# A nanobody against the helices of an Azospirillum protein

A tryptophan sits in the middle of the site on this ribbon-helix-helix domain-containing protein from an Azospirillum species. On one side lie aliphatic side chains and two histidines, and on the other runs a helix lined with arginines and aspartates.

Target sequence: MHTGITDLPAPVDTTIRNVTIRGMRTSMRLENEYWDALDEASEKLGTTWGELLNRICTAAQQHHPDLSYSRAVRVWAVRWFRDQVADAERRARRRAAAQ

Starting binder, a 124-residue nanobody: QVQLQESGGGLVQAGDSLRLSCAASGRFLFIYAMGWFRQAPGKEREFVAGIDPILESTHYADFVKGRFTISRDNVKNTVYLQMNSLKPEDTAVYYCAAGGPGLITGGADRVDYWGQGTQVTVSS

The two are predicted to dock like this:
Amino acid sequence: MHTGITDLPAPVDTTIRNVTIRGMRTSMRLENEYWDALDEASEKLGTTWGELLNRICTAAQQHHPDLSYSRAVRVWAVRWFRDQVADAERRARRRAAAQ
Amino acid sequence: QVQLQESGGGLVQAGDSLRLSCAASGRFLFIYAMGWFRQAPGKEREFVAGIDPILESTHYADFVKGRFTISRDNVKNTVYLQMNSLKPEDTAVYYCAAGGPGLITGGADRVDYWGQGTQVTVSS
Repeated sequence: MHTGITDLPAPVDTTIRNVTIRGMRTSMRLENEYWDALDEASEKLGTTWGELLNRICTAAQQHHPDLSYSRAVRVWAVRWFRDQVADAERRARRRAAAQ
Repeated sequence: QVQLQESGGGLVQAGDSLRLSCAASGRFLFIYAMGWFRQAPGKEREFVAGIDPILESTHYADFVKGRFTISRDNVKNTVYLQMNSLKPEDTAVYYCAAGGPGLITGGADRVDYWGQGTQVTVSS
């Protein structure tokens, strides 16, 4: 059965947050950089990190039922921030052209 | 890695309605915003409408606001564009697009995958 794993030390630089996904209470451990990414993205999107995480995981399950929630969140976070960089670069090019 | 297939184009009269569909296949579809662009001959592709798969927010170009509606079925991995009150100036090849969230604000340079396009022709 379970539980020898619960006695292991937490991986370095990770945090557990409690979340509700598709109406079910659960928990998720992510590296702190990913939590920081979700906090920033949710703020920019005008929502909470918990609601954002629930929406990501719900959409992922609809498309890929076998994909783990934490993997879905990490993939989403990387894509989100790559697009933020592209957006910032586009704005910089427009500013330069106006001069 | 993502394939997009449009359908529903055709020849219609001014004032008619038409519904475009875009079936998506591939991996990690949930990370892609999706949308529609159009291109008339000799012109650049221009943004028509976009939808975010996570927040389901929608955005429309000014020229189509009020006449077109974008929607999405995540189970079928399909995006729709309902086009009402069509005008001859809506004549173009319509392309389905998938890309980063920034494509929703009209950035064609944010598109990772394009469909092959479907012709919409609106006669007077």

All structures and binding effects here were computed, not measured. Residues are numbered sequentially along each chain, not by an antibody scheme.

In the starting model, the binder's first two binding loops, CDR1 and CDR2, covered the hydrophobic surface around that tryptophan, target Trp76. The third, CDR3, faced the charged stretch.

## The hydrophobic patch and the charged helix

The first design changed the binder's phenylalanine 30 to serine, glycine 100 to arginine, proline 101 to lysine and aspartate 109 to arginine, and was predicted to bind far less tightly. It could not be placed reliably on the target. Losing the ring that lay against target Ala59, Ala60 and Leu67 may have hurt, as may bringing positive charges toward arginines, but the effects cannot be separated.

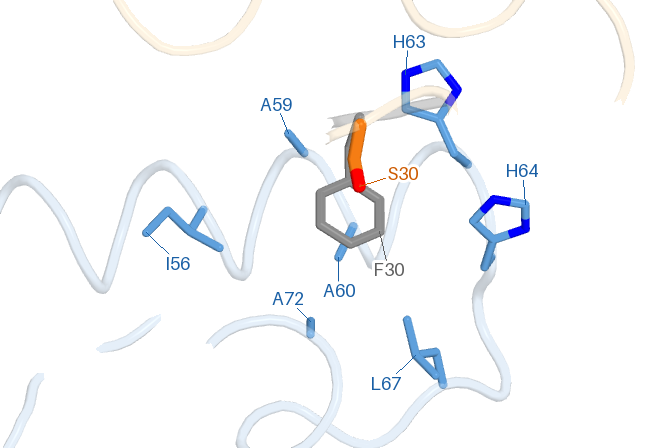
Phenylalanine 30 to serine, overlaid on the earlier pose, with the old side chain gray, the new one orange, and target residues including Ala59, Ala60 and Leu67 blue. Throughout, dashed lines are the polar contacts of just the one model drawn; the description keeps to bonds found in a majority of the models.

The prediction for aspartate 109 to threonine was essentially no change. Salt bridges to target Arg90 and Arg93 gave way to hydrogen bonds with Arg90, suggesting that a neutral polar group could substitute for the charge.

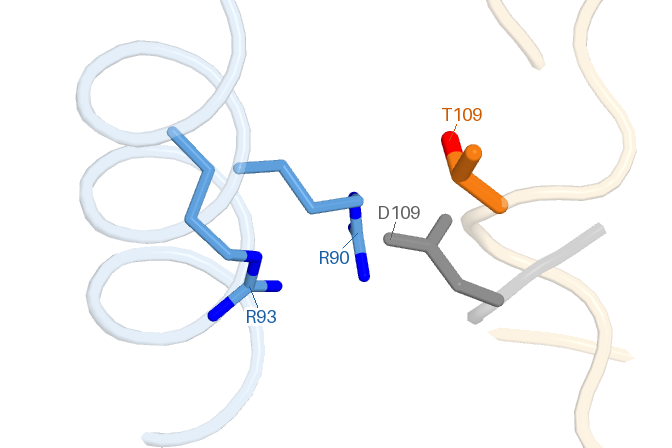
Aspartate 109 to threonine, with target Arg90 and Arg93.

Changing phenylalanine 28 to leucine did not appreciably alter modelled binding either. Leucine lost contact with target Leu67 but kept Val75 and the backbone hydrogen bond to His64. The starting nanobody remained the best design so far.

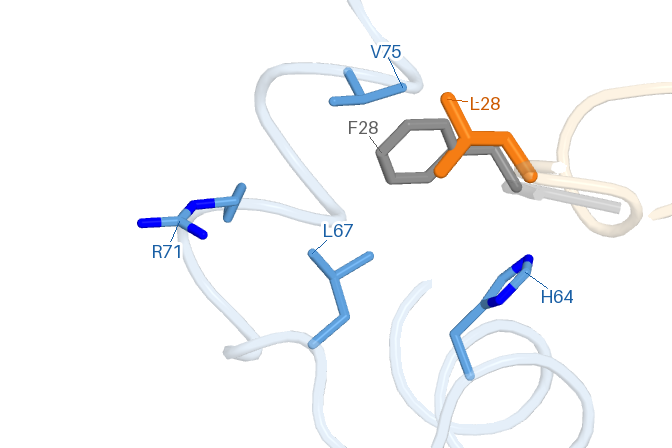
Phenylalanine 28 to leucine, with target His64, Leu67 and Val75.

A binder combining phenylalanine 28 to tyrosine, proline 53 to tryptophan, leucine 55 to phenylalanine and arginine 110 to tyrosine was expected to bind more avidly than the start. Tyr28 kept the old contacts, Trp53 rested against target His63, and Phe55 reached beyond target Leu45 to Leu52 and Arg55. Tyr110 traded a salt bridge with target Asp87 for a hydrogen bond and removed a positive charge beside target Arg90. Broader packing and less repulsion could both have helped, and all four substitutions were carried forward.

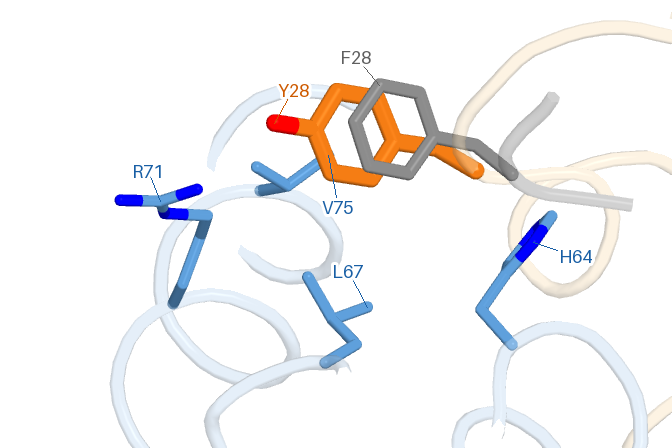
Phenylalanine 28 to tyrosine, with target His64, Leu67 and Val75.

## CDR1 and the pocket beside Trp76

The isoleucine 31 to tyrosine variant was computed to bind more weakly than this new best design. Tyrosine reached target Trp80 and hydrogen-bonded to the backbone of Arg79, but gave up Val75. The compact, branched isoleucine apparently fitted this helix surface better.

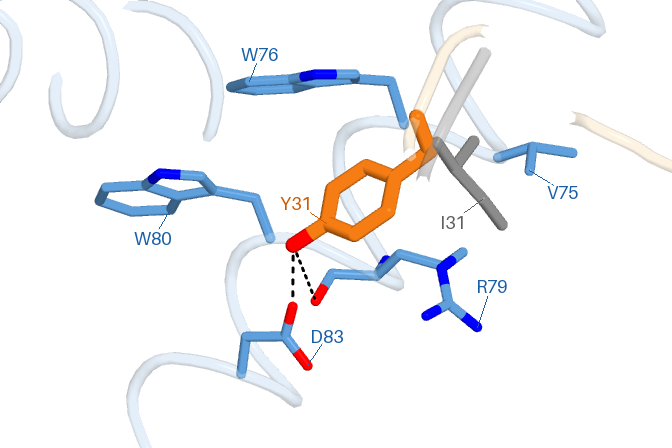
Isoleucine 31 to tyrosine, with target Val75, Trp76, Arg79 and Trp80.

Changing phenylalanine 30 to tyrosine left the binder with a tighter predicted grip, and the substitution was kept. The ring stayed among target Ile56, Ala59, Ala60, His64, Leu67, Ala72 and Trp76, while gaining a hydrogen bond to the backbone of Ala72. A hydroxyl with a partner in this largely nonpolar pocket plausibly explains the gain, even though binder Ile54 lost its backbone hydrogen bond to target Arg55.

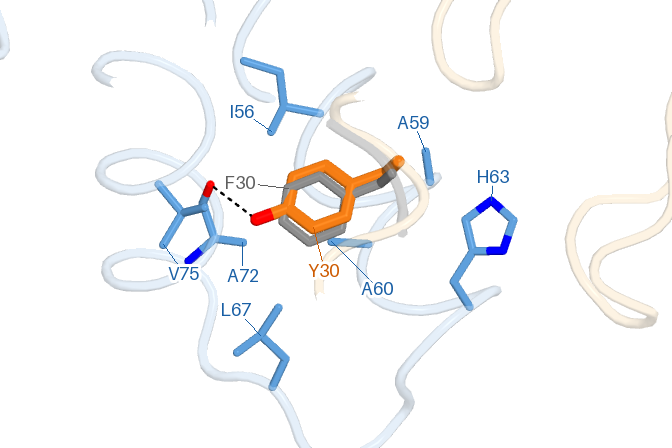
Phenylalanine 30 to tyrosine, with target Ile56, Ala60, Leu67 and Ala72.

For tyrosine 30 to tryptophan, the prediction was a large loss. No dependable binding geometry emerged. The double ring was probably too bulky for the pocket, and it lacked tyrosine's hydroxyl.

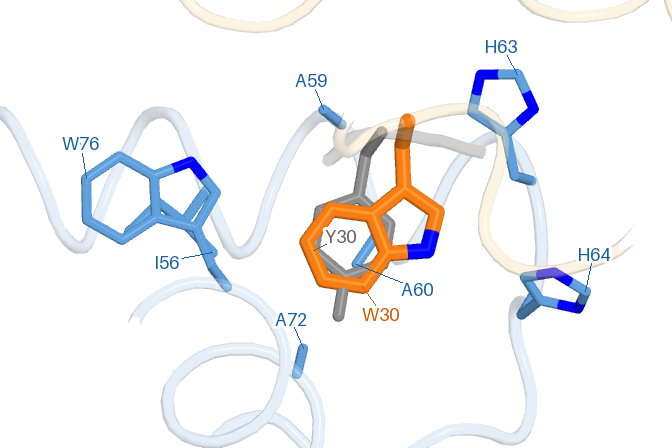
Tyrosine 30 to tryptophan, with target Ile56, Ala60, Ala72 and Trp76.

Changing tyrosine 30 to leucine sharply reduced modelled binding, again leaving the binder's placement uncertain. Leucine presumably filled too little of the pocket, and its side chain could not hydrogen-bond to target Ala72. Hydrophobicity alone seemed insufficient, and Tyr30 stayed.

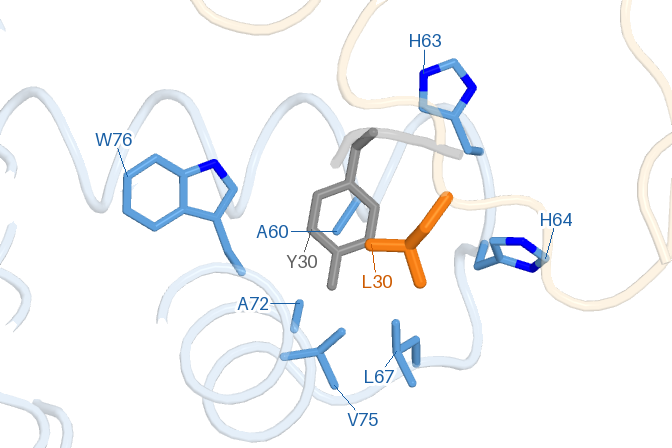
Tyrosine 30 to leucine, with target Ala60, Leu67, Ala72 and Trp76.

## Around target Arg79 and His64

The binder with glycine 99 to phenylalanine was expected to bind less avidly than the best design so far. Like the glycine, the ring only grazed target Arg79. CDR3 gained contacts elsewhere while the framework lost some with target Gln62 and His63, hinting that the added bulk shifted the binder.

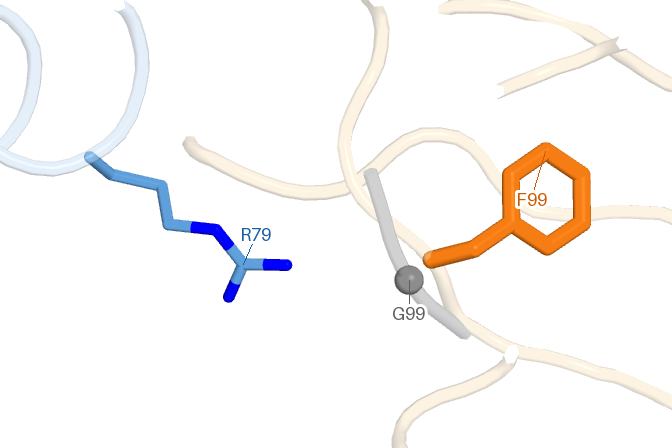
Glycine 99 to phenylalanine, with target Arg79.

The glycine 100 to phenylalanine variant was computed to bind far more weakly. Where glycine had made little contact, the ring lay against target Arg79, Arg82, Asp83 and Ala86, while binder Asp109 lost its backbone hydrogen bond to target Arg90. Covering charged groups with a nonpolar ring can be costly, and the loop may have needed glycine's flexibility. Both glycines were retained.

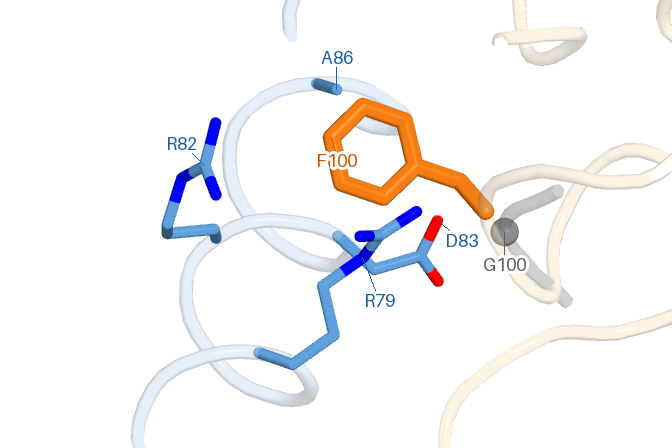
Glycine 100 to phenylalanine, with target Arg79, Arg82, Asp83 and Ala86.

In CDR1, tyrosine 28 to serine left the binder with a much looser predicted hold, and no trustworthy pose. Serine was probably too small and polar to cover target Val75, which tyrosine, phenylalanine and leucine had all reached.

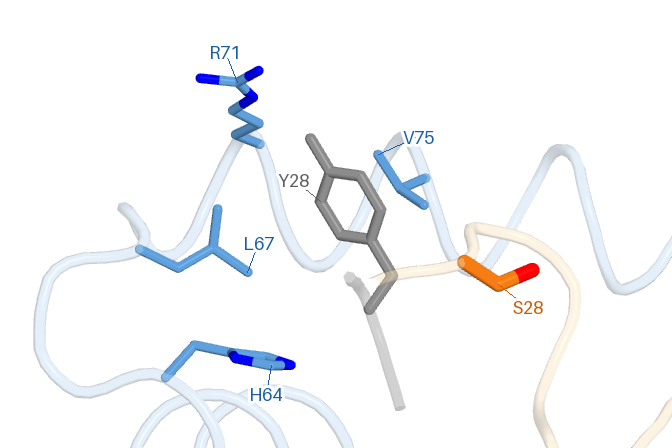
Tyrosine 28 to serine, overlaid on the earlier pose, with target His64, Leu67 and Val75.

The prediction for aspartate 112 to glutamate was a gain, making this the best design so far. Both acids formed a salt bridge with target Arg79, but binder Asp109 now also paired with target Arg94. The longer side chain may have let CDR3 settle more comfortably along the helix.

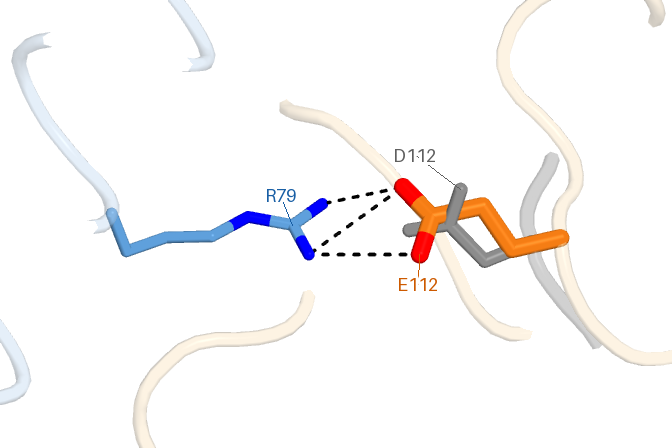
Aspartate 112 to glutamate, with target Arg79.

## Across the three loops

Together, tyrosine 28 to phenylalanine, tyrosine 30 to phenylalanine, phenylalanine 55 to leucine and glutamate 112 to aspartate greatly reduced modelled binding. The hydrogen bond to target Ala72 disappeared, position 55 no longer reached target Leu52, and binder Asp109 lost its salt bridge to target Arg90. These reversions agreed with the earlier gains without showing which mattered most.

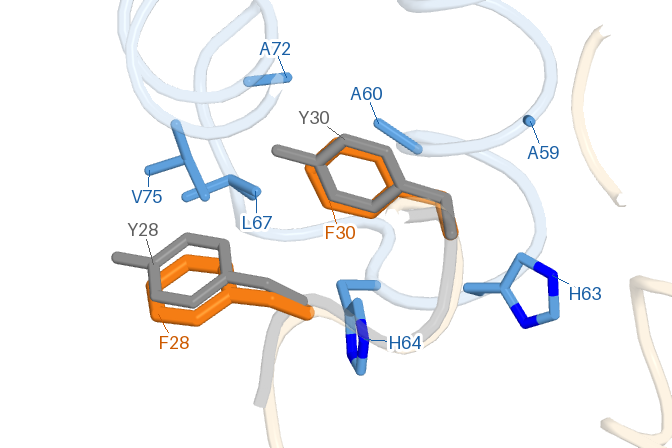
Tyrosine 30 to phenylalanine and tyrosine 28 to phenylalanine, with target His64, Leu67, Ala72 and Val75.

With leucine 29 to lysine, the binder was expected to bind far less avidly than the best design so far. Leucine had lain against target His63 and His64, with a backbone hydrogen bond to the latter. The variant had no reliable pose, but a flexible, charged side chain plausibly made a poor partner for those rings.

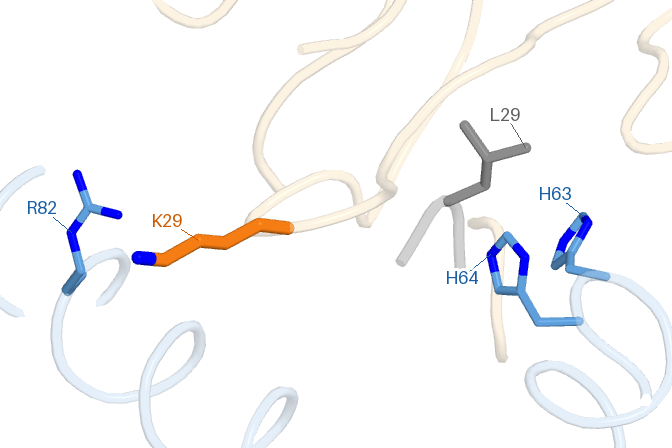
Leucine 29 to lysine, overlaid on the earlier pose, with target His63 and His64.

A design combining isoleucine 31 to leucine, tryptophan 53 to phenylalanine, phenylalanine 55 to leucine and aspartate 109 to glutamate was computed to bind more weakly. Positions 31 and 53 kept their partners. Leu55 lost the packing against target Leu52 and Arg55, and Glu109 kept a salt bridge to target Arg94 but not Arg90. Several individually conservative substitutions may have added up to a looser fit.

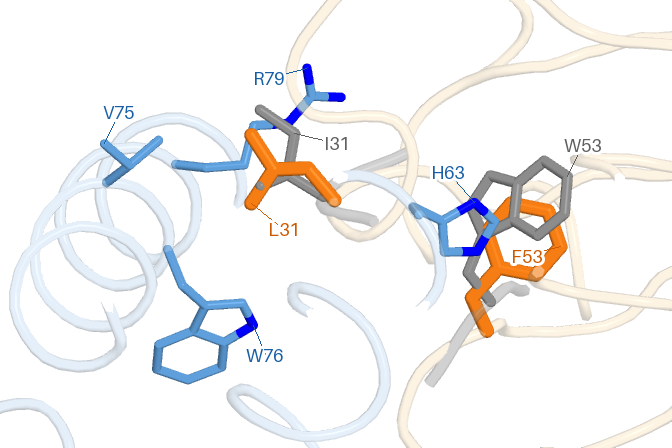
Isoleucine 31 to leucine and tryptophan 53 to phenylalanine, with target His63, Val75, Trp76 and Arg79.

On its own, tyrosine 28 to phenylalanine left predicted binding far weaker. The residue kept its contacts with target His64, Leu67 and Val75, although the framework lost a hydrogen bond to target His63 and packing against Gln62. The contacts do not explain so large an effect from one hydroxyl.

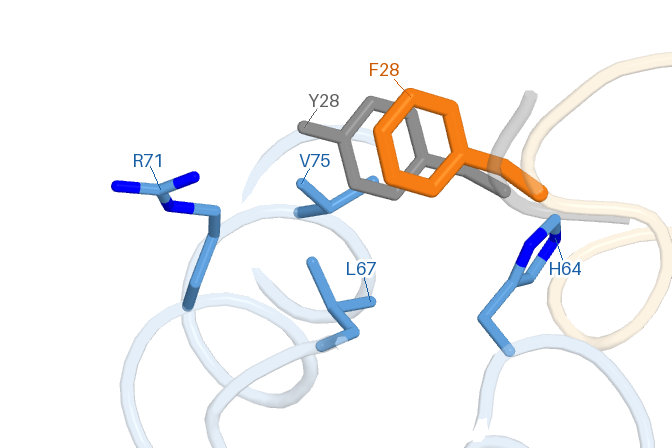
Tyrosine 28 to phenylalanine, with target His64, Leu67, Arg71 and Val75.

For isoleucine 54 to proline, the prediction was a loss. Proline still touched target Arg55 but no longer reached Ile56 or Trp76, probably leaving that hydrophobic surface less well covered.

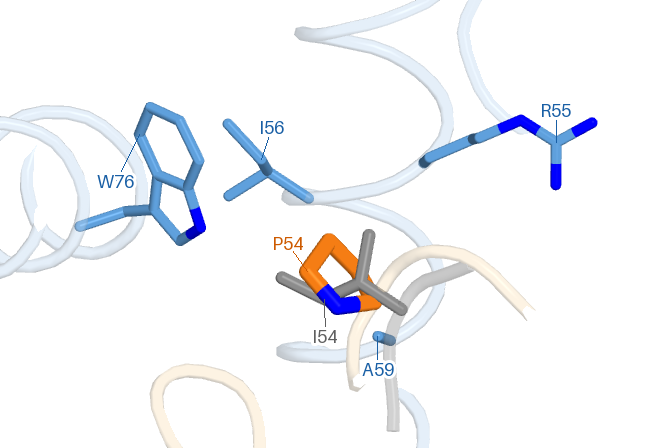
Isoleucine 54 to proline, with target Arg55, Ile56 and Trp76.

## The whole interface

The best design overall was the one that introduced Glu112, which also carried Tyr28, Tyr30, Trp53, Phe55 and Tyr110. It was predicted to bind far better than the start.

Final sequence: QVQLQESGGGLVQAGDSLRLSCAASGRYLYIYAMGWFRQAPGKEREFVAGIDWIFESTHYADFVKGRFTISRDNVKNTVYLQMNSLKPEDTAVYYCAAGGPGLITGGADYVEYWGQGTQVTVSS

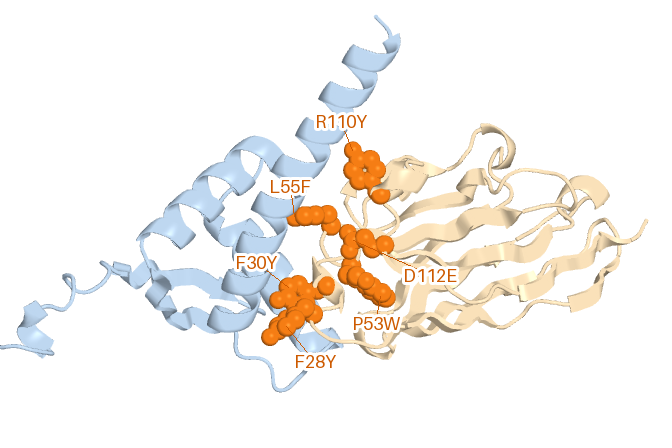
The final complex, with the target pale blue, the binder pale orange, and side chains that differ from the start as orange spheres.

The predictions favored a binder anchored by CDR1, with Tyr30 filling the pocket beside target Trp76 and hydrogen-bonding to the backbone of Ala72. Around it they preferred tyrosine at 28, leucine at 29 and a compact isoleucine at 31. In CDR2 they favored Ile54 for its hydrophobic reach, flanked by aromatic Trp53 and Phe55, although those two, like Tyr110, were only tested alongside other substitutions.

Along the charged helix, the models favored glutamate at binder position 112 facing target Arg79, and an acid or a neutral hydrogen-bonding residue at 109. They argued against bulky rings at 31, 99 and 100, serine or a return to phenylalanine at 28, lysine at 29, proline at 54, and either tryptophan or leucine in place of Tyr30.